How can a small binder cover a greasy stretch of helix and also satisfy the polar groups around it? That is the problem at this site on an OmpH family outer membrane protein from Spirochaetota, where leucines, valine and aromatic rings lie among hydroxyls and charges. Everything said here about structure and binding comes from computed predictions, not measurements.

Target sequence: MKKITAALIFLVSAAFFAGAEQLTRVGVIDLSAIVSSYFKESQAWREVDDMSQQFEAEKQSILNEIDQLEYRKIDARNRGNDNEALRLDNEIFNRKNYLQEFTRIKSSQISKKKDSLLESPTFLAELLTEIQYIAETKGFSLILRSKDPDLLWWNQEVDVTNDVLKRLREKSGKR

Starting binder, 63 residues: SSPRSRRRRLRRRLRRLRIMLRIAIILMADGGIDPDEKEWLKRLLYRIIRLIRETERELRRAS

Predicted structure:
Amino acid sequence: MKKITAALIFLVSAAFFAGAEQLTRVGVIDLSAIVSSYFKESQAWREVDDMSQQFEAEKQSILNEIDQLEYRKIDARNRGNDNEALRLDNEIFNRKNYLQEFTRIKSSQISKKKDSLLESPTFLAELLTEIQYIAETKGFSLILRSKDPDLLWWNQEVDVTNDVLKRLREKSGKR
Amino acid sequence: SSPRSRRRRLRRRLRRLRIMLRIAIILMADGGIDPDEKEWLKRLLYRIIRLIRETERELRRAS
């Protein structure tokens, strides 16, 4: 066999084997961990949480006032002061009605604030973009969700969850 | 802008919206998502469905 013919066969064979042996790199991502971390860390979510905490604190304060009035009403009855017990009963009724109206108004305000935070699917669009960027940068051919029931094990090195989350924080201007 | 360019942009947007819909559905079924997050995802799901319908209508008008 001529040396030129043998060299050409070898070069063609080596090119074929190199192409056939290319490894597909697979990455994994925890989508729910990203959503939970990003959602709860946003400034807008913190504002809603603050409004909710203030609402619960004020609601508890009004409930405590009602409890104190109830105790005073029982004490007035035990001392035979029926006029004072009736007066306190009217005040308790008025405070309970106020609590009901306060609860209705504040719950509506908090709900409307939550609705304004949910205006756009921009987060999911950005998530897809950052998944692609990380996959291309790290040389992954595809990304699977780590909670897929068919995935039984993966190396921590192929988990891109934190890389993607870090990029989402940087693009939002929150770091 | 050319009609072919507009149709290509609409098809790309539609493909991405459909992937976003699948992600939202997957997350709605995830046990690690708490009730506030599920409510957020549900509203987002309905909005994505509306955007898909709007994009499909625009694509039919562009063809």

The binder meets the site with two helices and the loop between them. Every edit is to the binder, and each trial is made from and compared with the current lead, at first the starting design.

## Trial 1

Would a variant with Ile33 to His in the loop and Ile48 to Phe in helix 2 bind the target better or worse than the current lead?

Result: Worse, by prediction, so neither edit stays. Ile33 rests on target Ser32, and Ile48 only grazes target Leu124. The variant cannot be placed reliably on the target, leaving the cause unclear.

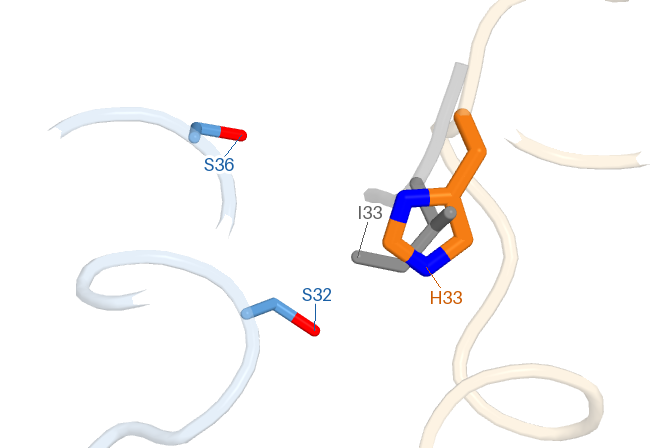
Ile33 to His, with the old side chain gray, the new one orange, and target Ser32 and Ser36 blue. Each close-up shows one of several predicted models, with close polar atoms joined by dashes; some don't hold up in repeat predictions, and the text doesn't count them.

## Trial 2

Would you expect Ile23 to Leu and Leu27 to His, in helix 1, to help engagement?

Result: No, they should hinder it severely. Ile23 has only slight contact, but Leu27 sits against target Leu31, Ser32 and Val35. Polar histidine may suit that largely oily patch poorly, though the edits are not separated and the variant has no dependable pose.

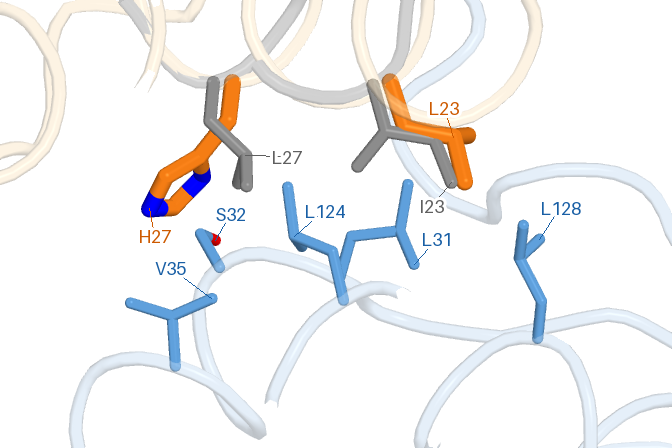
Leu27 to His and Ile23 to Leu, overlaid on the earlier pose, near target Leu31, Val35 and Leu124.

## Trial 3

Is binding enhanced by Glu37 to Ile, in helix 2?

Result: Yes, predicted binding is greatly enhanced, and this becomes the current lead. Glutamate hydrogen-bonds to target Ser36 and touches target Phe39. Isoleucine gives up that bond and lies against target Phe39 and Trp45. These rings probably prefer a branched hydrocarbon to a charge that is costly to take out of water.

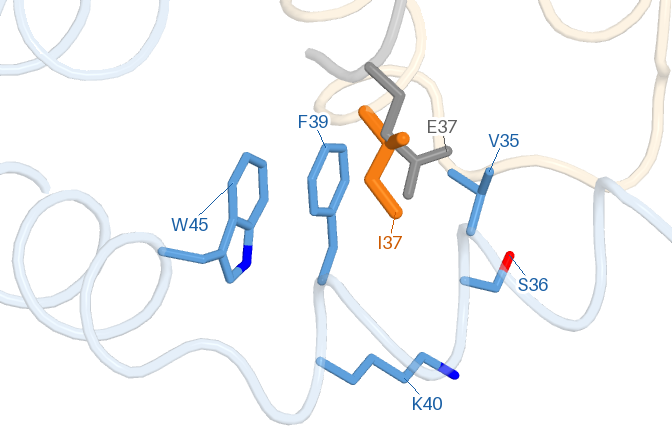
Glu37 to Ile beside target Ser36, Phe39 and Trp45.

## Trial 4

Do Met20 to Glu and Leu27 to Phe, in helix 1, improve complementarity?

Result: No, modelled binding worsens. Phe27 reaches target Leu124 and Leu127 but leaves target Ser32, and binder Trp40 gains a hydrogen bond to the target backbone. Binder positions 20 and 51 both lose target Pro121. Either the new charge or the larger ring could be responsible.

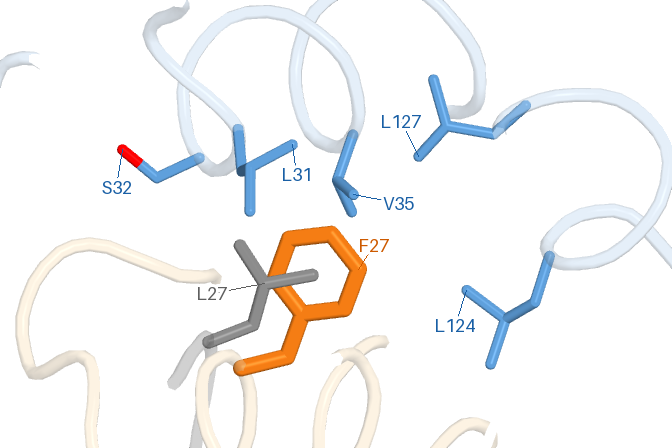
Leu27 to Phe among target Leu31, Val35, Leu124 and Leu127.

## Trial 5

Would Arg16 to Glu in helix 1, with Arg47 to Tyr in helix 2, bind better or worse?

Result: Worse than the current lead, as computed. Arg16 hydrogen-bonds to the target's Thr129 and Ala125 backbone while lying along its Leu128. Glutamate makes neither bond. Tyr47 shifts contact from target Glu119 to target Ser120 and Pro121, with an unknown effect of its own.

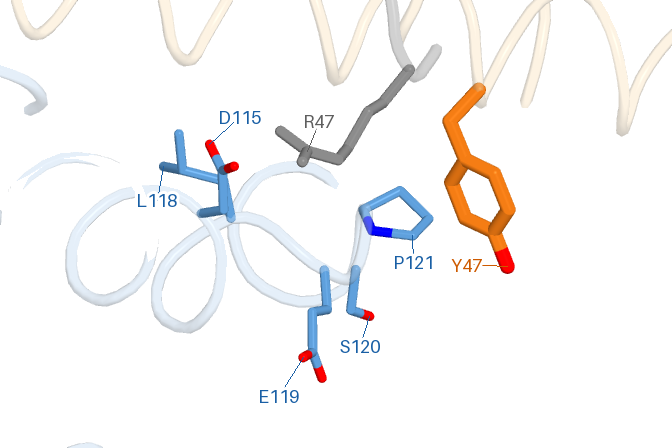
Arg47 to Tyr near target Glu119, Ser120 and Pro121.

## Trial 6

Should Arg16 to Gln and Ile37 to Ala help the binder engage?

Result: No, they are expected to hinder it. Glutamine can donate hydrogen bonds but makes neither of arginine's, perhaps for lack of reach. Ala37 loses target Trp45 and only brushes target Val35 and Phe39. Both shortened side chains may contribute.

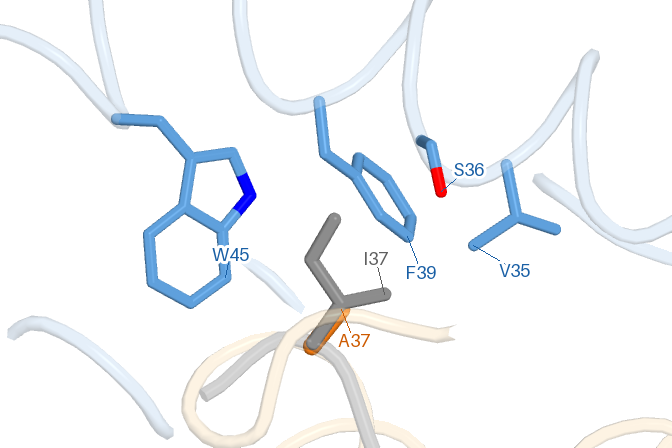
Ile37 to Ala facing target Val35, Phe39 and Trp45.

## Trial 7

Is binding enhanced by Met20 to Phe?

Result: No, it is predicted to diminish. The ring keeps methionine's partners and adds target Leu128, and binder Ile37 also gains contacts. However, binder Arg16 loses both hydrogen bonds and binder Leu51 leaves target Pro121. Extra bulk seems to disturb neighbouring interactions worth more than the added packing.

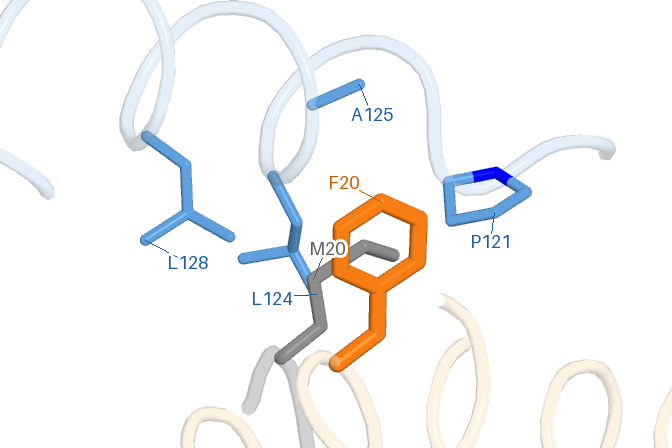
Met20 to Phe with target Pro121, Leu124, Ala125 and Leu128.

## Trial 8

Does Arg16 to Leu improve the fit?

Result: No, computed binding worsens. Leucine's side chain cannot hydrogen-bond and scarcely reaches target Leu128. This lone edit shows that arginine matters in the prediction, probably because it combines a long stem for packing with a tip that donates hydrogen bonds.

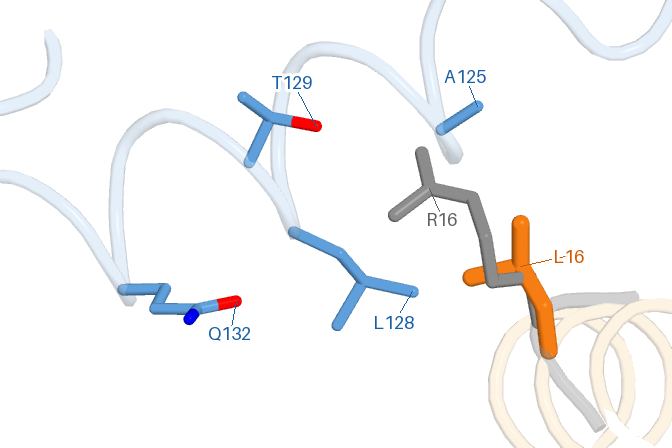
Arg16 to Leu opposite target Ala125, Leu128 and Thr129.

## Trial 9

Would Arg16 to His with Ile37 to Leu bind better or worse?

Result: The prediction is worse. His16 lacks both of arginine's hydrogen bonds. Leu37 touches target Val35, Ser36 and Phe39 but misses target Trp45. The loss at position 16 could suffice, so leucine at 37 cannot be judged separately.

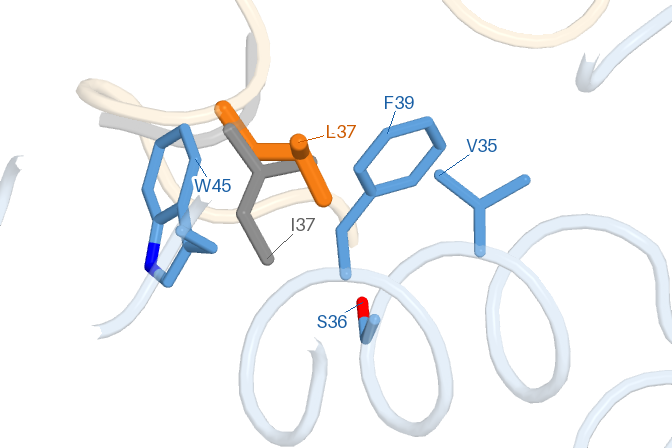
Ile37 to Leu alongside target Val35, Ser36, Phe39 and Trp45.

## Trial 10

Would you expect Met20 to Gln and Ile23 to Met to aid engagement?

Result: Yes, they should help, and both join the current lead. Where Ile23 hardly meets the target, Met23 settles against its Leu31, Leu127 and Leu128. Gln20 keeps target Leu124 and Ala125 while giving up target Pro121. Methionine's flexible reach into the leucines is a plausible explanation, although neither edit is tested alone.

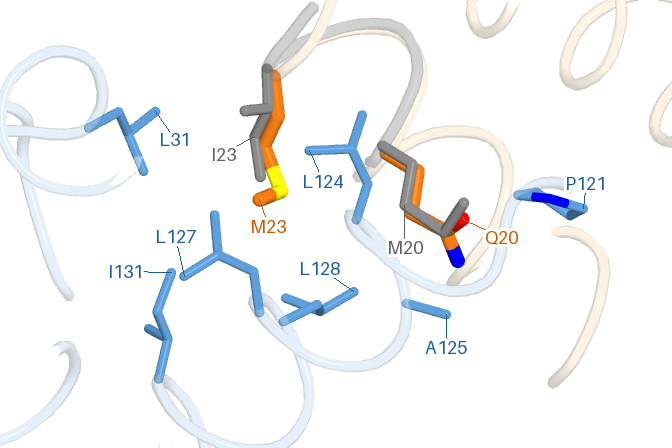
Met20 to Gln and Ile23 to Met near target Leu31, Leu124, Ala125, Leu127 and Leu128.

## Trial 11

Is binding enhanced by Gln20 to Ile and, in the loop, Asp30 to Gln?

Result: No, modelled binding is diminished. Ile20 touches the same residues as glutamine. Neutral Gln30 loses aspartate's salt bridge to target Lys147 and its hydrogen bond to target Ser32, making it the likelier, though unproven, cause.

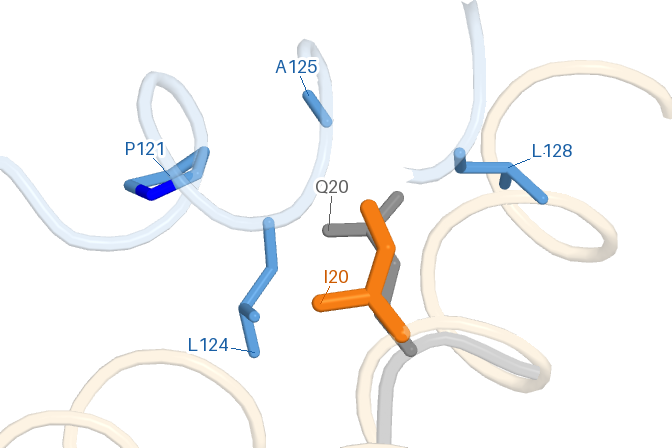
Gln20 to Ile beside target Leu124 and Ala125.

## Trial 12

Does Ile26 to Leu, in helix 1, improve complementarity?

Result: No, predicted binding is essentially unchanged, and Ile26 stays. Both isomers lean on target Arg145, a contact that appears indifferent to where the side chain branches.

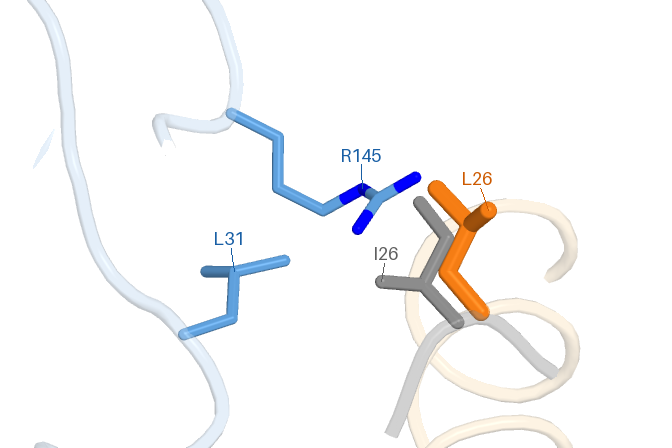
Ile26 to Leu near target Leu31 and Arg145.

## Trial 13

Would Arg16 to Leu, with Arg43 to Tyr in helix 2, bind better or worse?

Result: Worse, according to the model. Position 16 again loses its hydrogen bonds, and uncharged Tyr43 cannot keep the salt bridge to target Asp115. Binder Asp36 and Ile37 also part from target Trp45, so the losses span both helices and cannot be assigned to one edit.

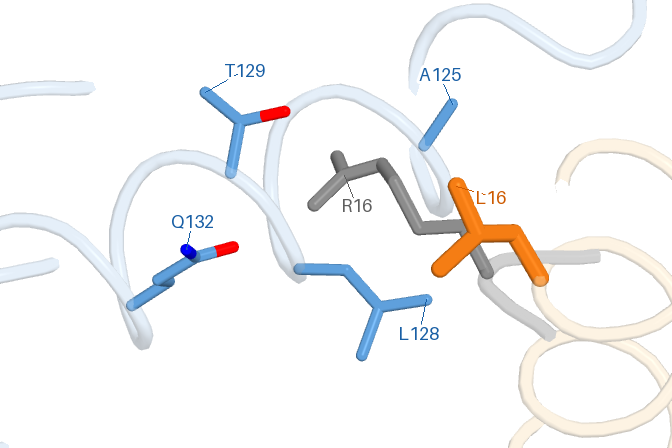
Arg16 to Leu with target Ala125, Leu128 and Thr129.

## Trial 14

Should Arg16 to Tyr help the binder engage?

Result: No, it is expected to hinder engagement. The ring keeps contact with target Leu128, but its hydroxyl replaces neither hydrogen bond, and binder Met23 loses target Leu31. A large polar side chain apparently needs suitable geometry too.

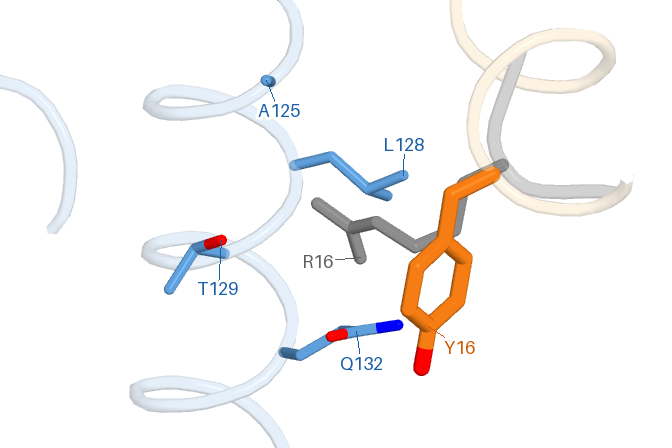
Arg16 to Tyr facing target Ala125, Leu128 and Thr129.

## Trial 15

Is binding enhanced by Met23 to Phe and Arg47 to Ala?

Result: No, predicted binding falls sharply. Of methionine's three leucine partners, Phe23 retains only target Leu128, and binder Arg16 loses its packing and both hydrogen bonds. Arg47 has little contact to lose, which suggests that the rigid ring fits poorly, though removing a charge may also matter.

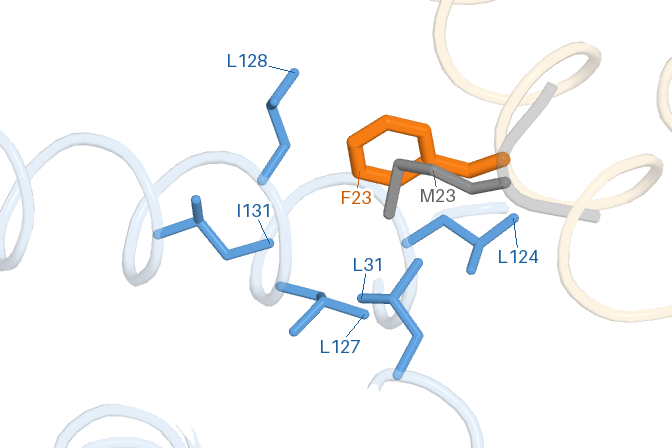
Met23 to Phe among target Leu31, Leu127 and Leu128.

## Trial 16

Does Arg16 to Met improve the fit at the interface?

Result: No, computed binding worsens. Methionine lies on target Leu128 as arginine does, but the two hydrogen bonds disappear. New contacts from binder Arg43 to target Ser111 and Lys114 do not appear to compensate.

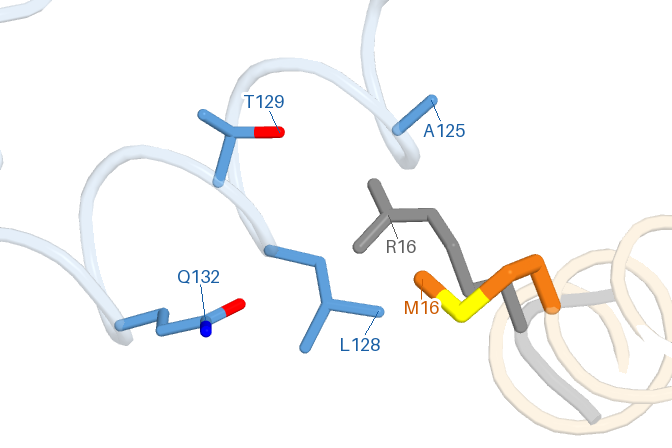
Arg16 to Met near target Ala125, Leu128 and Thr129.

## Trial 17

Would Gly32 to Asp in the loop, with Asp36 to Ile in helix 2, bind better or worse?

Result: Better, by prediction, and both edits are kept. Gly32 has no steady partner, whereas Asp32 forms a salt bridge with target Lys147. Ile36 offers target Trp45 hydrocarbon in place of a charge. Binder Glu39 also gains a salt bridge to target Lys114, and binder Arg43 meets target Leu118. Either edit, or both, may account for the gain.

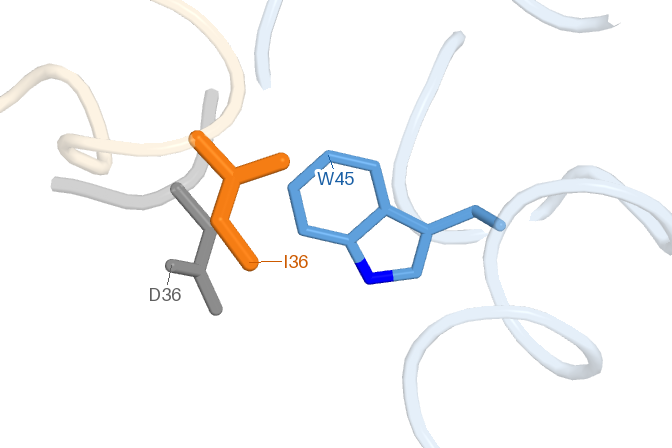
Asp36 to Ile beside target Trp45.

## Which design is best overall?

The lead after trial 17 is best, with predicted binding far better than the start and a confidently modelled interface. It carries Met20 to Gln, Ile23 to Met, Gly32 to Asp, Asp36 to Ile and Glu37 to Ile.

Final sequence: SSPRSRRRRLRRRLRRLRIQLRMAIILMADGDIDPIIKEWLKRLLYRIIRLIRETERELRRAS

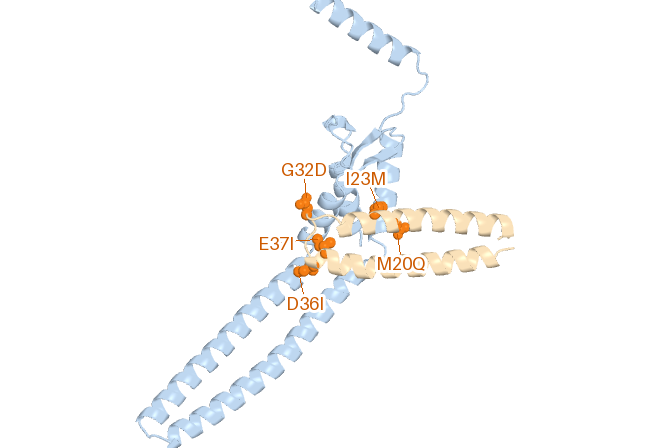
The final complex, with the target pale blue, the binder pale orange and the changed side chains as orange spheres.

## What does this target want from a binder?

The predictions favor aliphatic side chains on the target's oily patches. The clearest case is Ile37 against target Trp45. Ile36 on the same ring and Met23 among the target's leucines have support only from paired edits. Binder Ile19, Leu27, Trp40 and Leu44 supply further packing, though none is tested alone, and position 26 accepts isoleucine or leucine.

Around that core, they favor matched polar partners: Arg16 for the target's Thr129 and Ala125 backbone, aspartates at 30 and 32 for its Lys147, Glu39 for its Lys114, and Arg43 for its Asp115. Arg16 is the best supported, since every variant replacing it fares worse.

The predictions argue against glutamate at 37 and phenylalanine at 20. Paired edits also cast doubt on rings at 23 or 27, alanine at 37, and removing the charges at 30 or 43. Added packing is best judged by whether the neighbouring hydrogen bonds survive it.